User: The target is a PadR N-terminal domain-containing transcription regulator.

Target sequence: MEDKVLRKLFLGFIQIHILHHASEHPIFGLWMLEELKEHGYNISAGTLYPILHSMEADGLLRKEEQNVDGKIRKYYSTTEKGASVLKEARLKAYELFKEIKE

Starting nanobody, numbered sequentially: QVQLVESGGGSVQAGGSLRLSCAASGNLSNIYTMGWFRQAPGKEREGVAALDRRRGTTYYADSVKGRFTVSLDNAKNTVYLQMNSLKPEDTALYYCAASRYMGADVLRSPSLAAYWGQGTQVTVSA

A model of the two together, with the target as the first chain:
Amino acid sequence: MEDKVLRKLFLGFIQIHILHHASEHPIFGLWMLEELKEHGYNISAGTLYPILHSMEADGLLRKEEQNVDGKIRKYYSTTEKGASVLKEARLKAYELFKEIKE
Amino acid sequence: QVQLVESGGGSVQAGGSLRLSCAASGNLSNIYTMGWFRQAPGKEREGVAALDRRRGTTYYADSVKGRFTVSLDNAKNTVYLQMNSLKPEDTALYYCAASRYMGADVLRSPSLAAYWGQGTQVTVSA
């Protein structure tokens, strides 16, 4: 129960991280995996890549492919819809933190 | 919609130093990386150094690591390339570039750069 609840919460936080970074520059899966580890998340590629795909399918991310040093790299960028979701998520996260911080 | 203007090129003897500047203007909201490329006569354009504007992360080609330093003045939207211990092999036309992509990828793939300056010549004599 406790591990399952934290897992759900962390997957939500991860999506906010994805929207944020993809709004600053195009991101790709391996880069995002390493970035999340630096923030203390232990997430596998097998979990992260379906999340990226689902967020693209939901219109929150836009996918594009580029040739980088002879290999095709799949980049994701935050859409206008995704940026709107990120703005609302920031507000709710701030309000939540204020409520529970003490 | 982004203009890049390089300056600071010139001729120096081997062992000398030069500082290149690249002033950026226009709508920079979609620019994550600024960097430097160079092209010697008869050769392909190659990445020299790049800097991610938000995180400040820098990237260098192996051939210039330890000798060149890329830096940014956010207030002036100007990126610099400090070139020390110059060698005849550094002789090239140096270009400023800007990209929405992260600097590591841009440095290895010039096609990811969306905007280019006109270039400034650097000549290093023996």

All structures and binding outcomes here are predicted, not measured.

Does the Y32G variant bind more tightly than the starting design?

Advisor: No, it is predicted to bind less tightly. Y32 in CDR1 rests against target H25, which glycine hardly reaches. New contacts elsewhere with target W31 and H25 apparently do not make up for the missing ring.

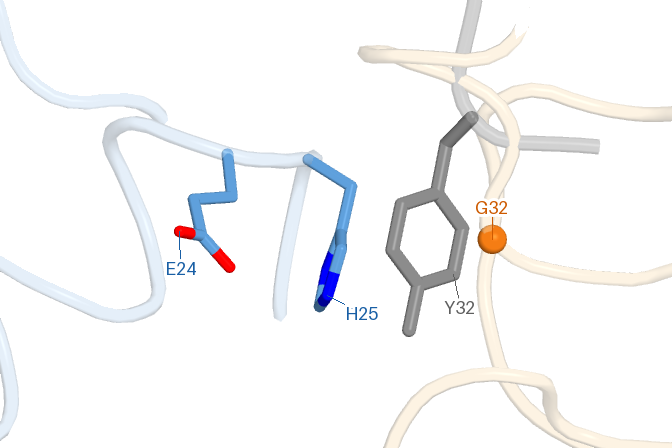
Y32G near target E24 and H25, with the old side chain gray, the new one orange and target residues blue. Throughout, dashed lines are the polar contacts of just the one model drawn; the discussion ignores those that don't recur across predictions.

User: Does M102W leave affinity intact?

Advisor: Predicted affinity actually increases, making this variant the reference. Both side chains at this CDR3 position contact target F28 and W31, but tryptophan's broad ring probably fits those aromatics better.

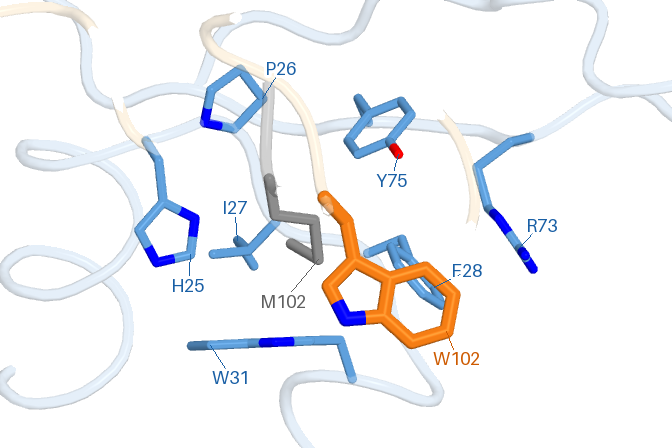
M102W with target F28, W31, R73 and Y75.

User: Does D105Y with S109R reduce affinity?

Advisor: Yes, predicted affinity falls sharply, and no reliable pose emerges. In the reference's CDR3, D105 touches target V68, forms a salt bridge with R73 and hydrogen-bonds to Y75, while S109 bonds to the target's N67 backbone. Losing the acid could matter, but neither edit is isolated.

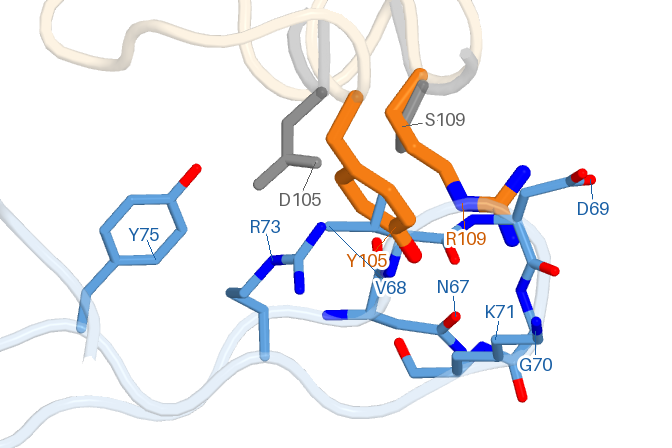
D105Y and S109R overlaid on the reference pose, near target N67, V68, R73 and Y75.

User: Does Y32V with R100E bind more tightly than the reference?

Advisor: No, far less tightly in the prediction. V32 still meets target H25, and E100 in CDR3 still meets P26. However, an acid replaces the salt-bridge partner of target E64, possibly repelling it, and binder Y101 loses target Q66. Either edit could contribute.

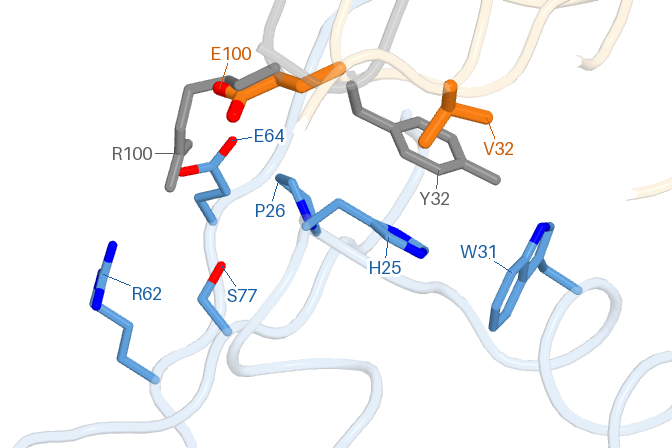
R100E and Y32V with target H25, P26, R62 and E64.

User: Is affinity intact after D105W with L112Q?

Advisor: No, computed affinity drops steeply, leaving the pose uncertain. Tryptophan cannot reproduce D105's charge pairing with target R73, and glutamine makes the CDR3 side chain beside target Q66 polar. Their effects cannot be separated.

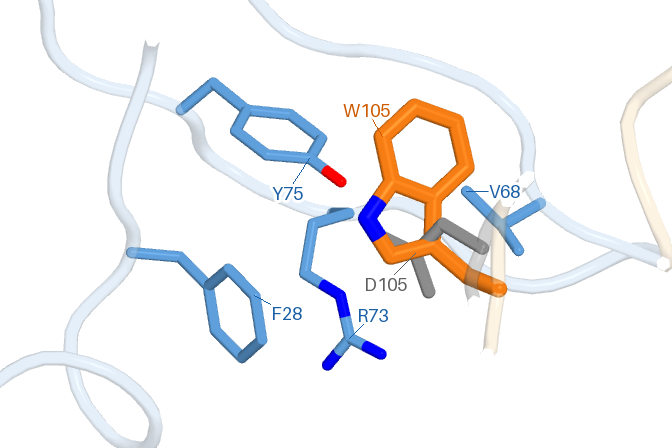
D105W overlaid on the reference pose, near target V68, R73 and Y75.

User: Does L112T alone reduce affinity?

Advisor: Yes, it reduces predicted affinity. Leucine lies against target Q66, whereas the shorter threonine only grazes Q66, N67 and V68. Binder R108 also stops packing against target D69. Leucine's reach seems useful here.

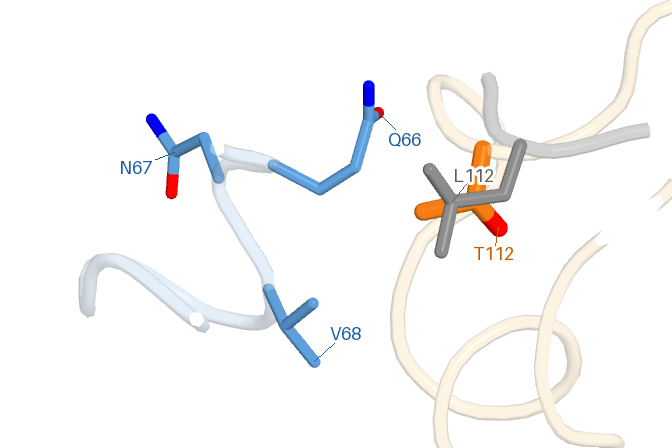
L112T with target Q66, N67 and V68.

User: Does the Y101F variant bind more tightly?

Advisor: No, it is predicted to bind about as tightly, so the reference stays. In CDR3, phenylalanine gives up tyrosine's hydrogen bonds to target E64 and Q66 but still contacts P26, Q66 and Y75. The ring appears to matter more than the hydroxyl.

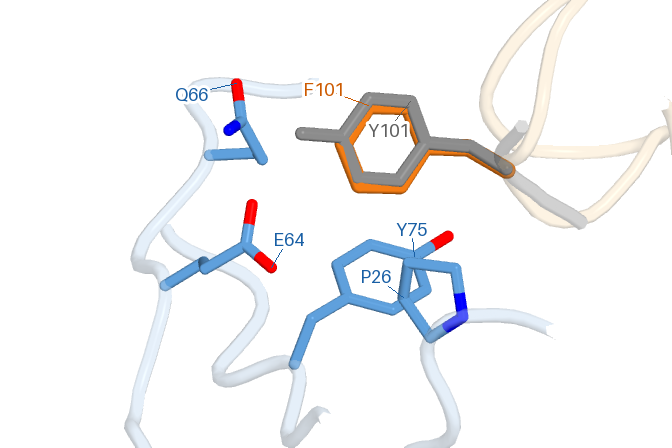
Y101F with target P26, E64, Q66 and Y75.

User: Does Y101H preserve affinity?

Advisor: No, modelled affinity drops. Histidine keeps the hydrogen bond to target E64 and contact with P26 and Y75, but loses Q66. Since phenylalanine is tolerated, the smaller, more polar ring probably fills this site less well.

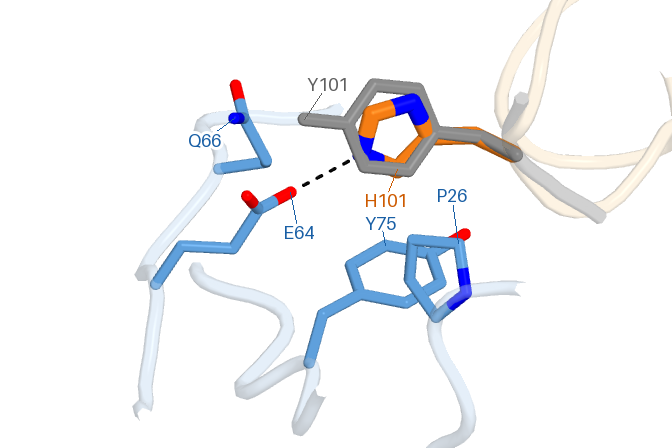
Y101H with target P26, E64, Q66 and Y75.

User: Does R55S with D105R lower affinity?

Advisor: Yes, greatly in the prediction, and no dependable pose remains. Serine cannot keep the salt bridge from R55 in CDR2 to target E35, and arginine at 105 would put a positive charge beside target R73. Either could be costly.

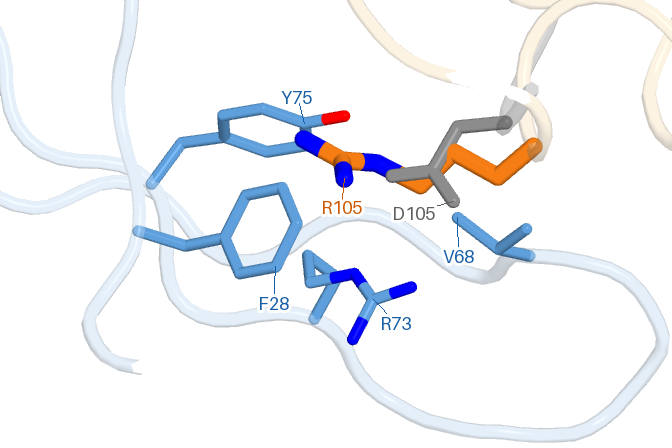
D105R overlaid on the reference pose, near target V68, R73 and Y75.

User: Does Y101T with L112Y tighten binding?

Advisor: No, predicted binding is much weaker, with an unresolved pose. Threonine removes the ring lying against target P26 and Y75, while tyrosine adds bulk where leucine meets target Q66. Both are plausible causes.

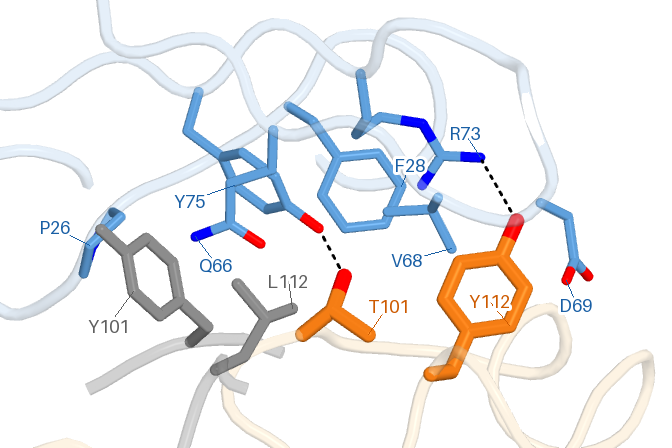
Y101T and L112Y with target P26, Q66, V68 and Y75.

User: Does R100K with S109K leave affinity intact?

Advisor: Predicted affinity actually increases, and this variant becomes the reference. K109 keeps serine's contacts with target V68 and the N67 backbone and adds a hydrogen bond to Q66, which binder Y101 lets go. K100 stays on target P26, losing the E64 salt bridge but also arginine's close approach to the like-charged target R62. Binder R54 switches from target E24 to E35. Neither edit can be credited alone.

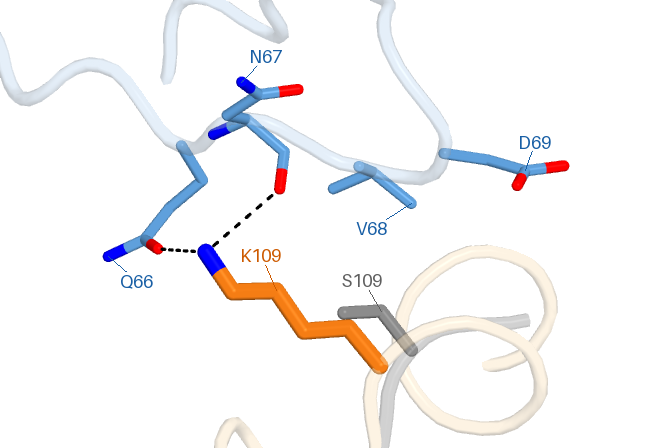
S109K with target Q66, N67, V68 and D69.

User: Does D105N with R108Y reduce affinity?

Advisor: Yes, predicted affinity falls a long way, without a trustworthy pose. Asparagine resembles aspartate in shape but lacks the charge to pair with target R73. Tyrosine also removes a positive CDR3 side chain lying against target V68 and the acidic D69, so the cause is ambiguous.

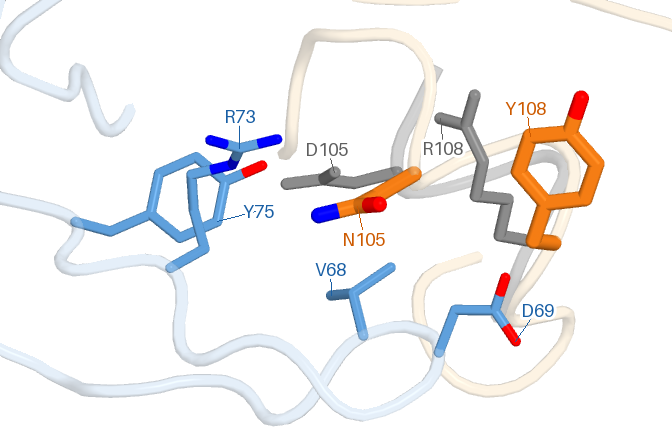
D105N and R108Y overlaid on the reference pose, near target V68, D69, R73 and Y75.

User: Does R55F with D105W bind more tightly?

Advisor: No, it is expected to bind far less tightly, and its placement is uncertain. Uncharged rings replace the salt-bridge partners of target E35 and R73, suggesting that bulk is a poor substitute for charge at one or both sites.

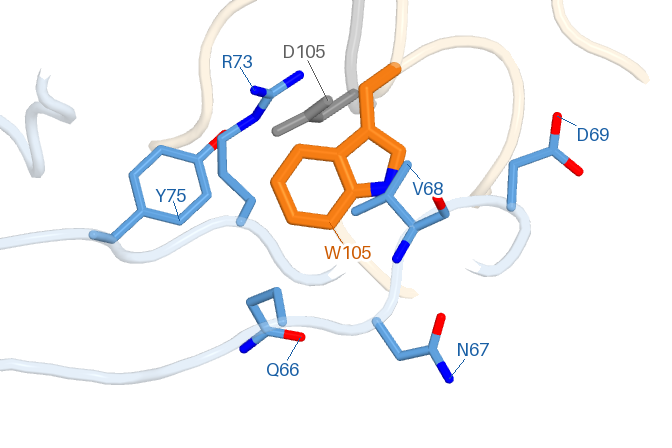
D105W overlaid on the reference pose, near target V68, R73 and Y75.

User: Is affinity intact with K100I?

Advisor: No, computed affinity drops sharply. Isoleucine touches target P26 just as lysine does, so the contacts do not explain the loss. Positive charge or an unbranched chain may matter.

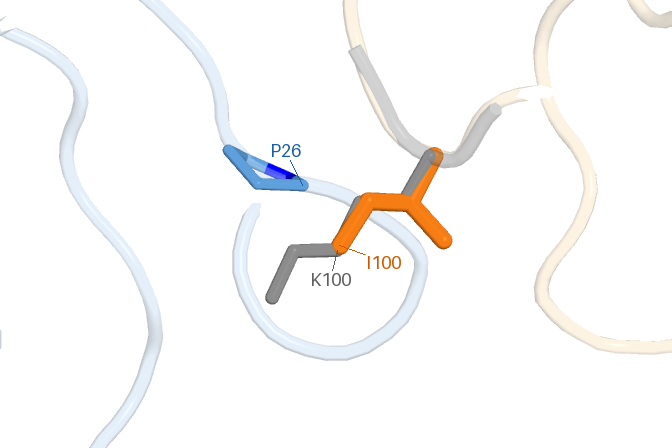
K100I with target P26.

User: Does W102K reduce affinity?

Advisor: Yes, severely in the prediction, leaving no credible pose. In the current reference, W102 nestles against target F28, R73 and Y75, and its backbone hydrogen-bonds to Y75. Lysine probably loses that broad packing while bringing a like charge near R73.

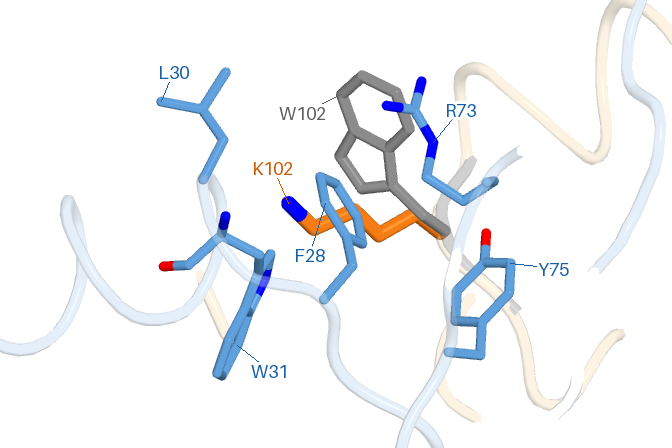
W102K overlaid on the reference pose, near target F28, W31, R73 and Y75.

User: Does the S29E variant bind more tightly?

Advisor: No, predicted binding is about the same, and the edit is not kept. Either side chain at this CDR1 position only brushes target E24, probably too peripherally for the charge to matter.

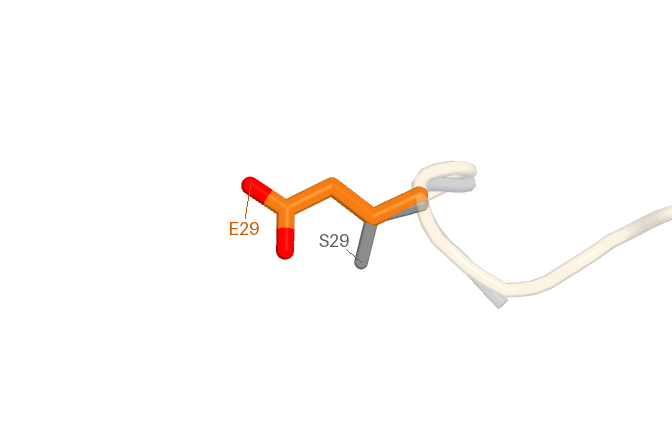
S29E, with no target residue close enough to be drawn.

User: Does R54Y with Y101F preserve affinity?

Advisor: No, predicted affinity drops greatly, and the pose is unreliable. Tyrosine removes the salt bridge from R54 in CDR2 to target E35, and phenylalanine removes Y101's hydrogen bond to target E64. The earlier tolerance of Y101F points toward R54Y, but that was in a different reference, where Y101 also contacted target Q66.

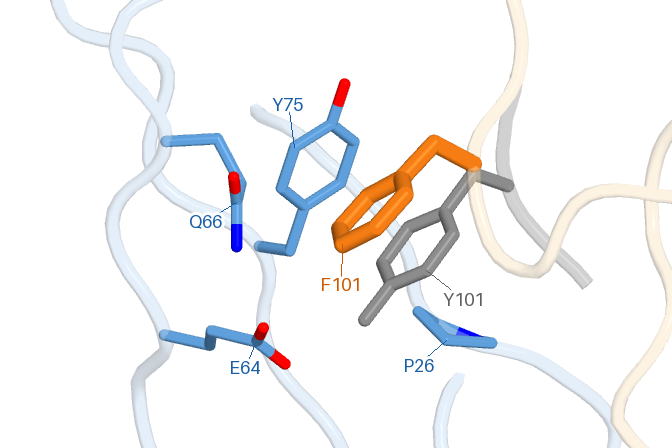
Y101F with target P26, E64, Q66 and Y75.

User: Which design is best overall, and what does this target want?

Advisor: The best carries M102W, R100K and S109K. It is predicted to bind far better than the start, with a confidently modelled interface.

Final sequence: QVQLVESGGGSVQAGGSLRLSCAASGNLSNIYTMGWFRQAPGKEREGVAALDRRRGTTYYADSVKGRFTVSLDNAKNTVYLQMNSLKPEDTALYYCAASKYWGADVLRKPSLAAYWGQGTQVTVSA

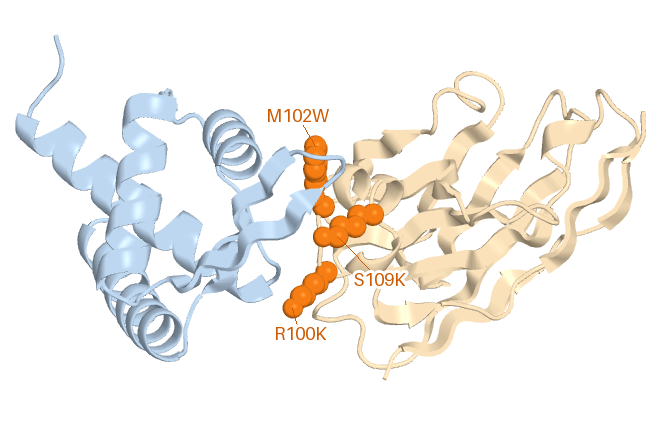
The final complex, with the target pale blue, the binder pale orange and the changed side chains as orange spheres.

The predictions favor an interface carried mainly by the binder's CDR3: tryptophan at 102 against target F28, R73 and Y75, tyrosine or possibly phenylalanine at 101 against P26 and Y75, and leucine at 112 against Q66. In CDR1, tyrosine at 32 suits target H25.

Around that packing, they favor lysines at binder 100 and 109, supported as a pair, and retaining aspartate at 105 for target R73, arginines at 54 and 55 for E35, and arginine at 108 beside D69. Every variant replacing D105 fares far worse, though it and those arginines change only alongside other edits.

The predictions argue against shrinking binder positions 32, 101 or 112, placing isoleucine at 100 or lysine at 102, and stripping away the charges that complement the target.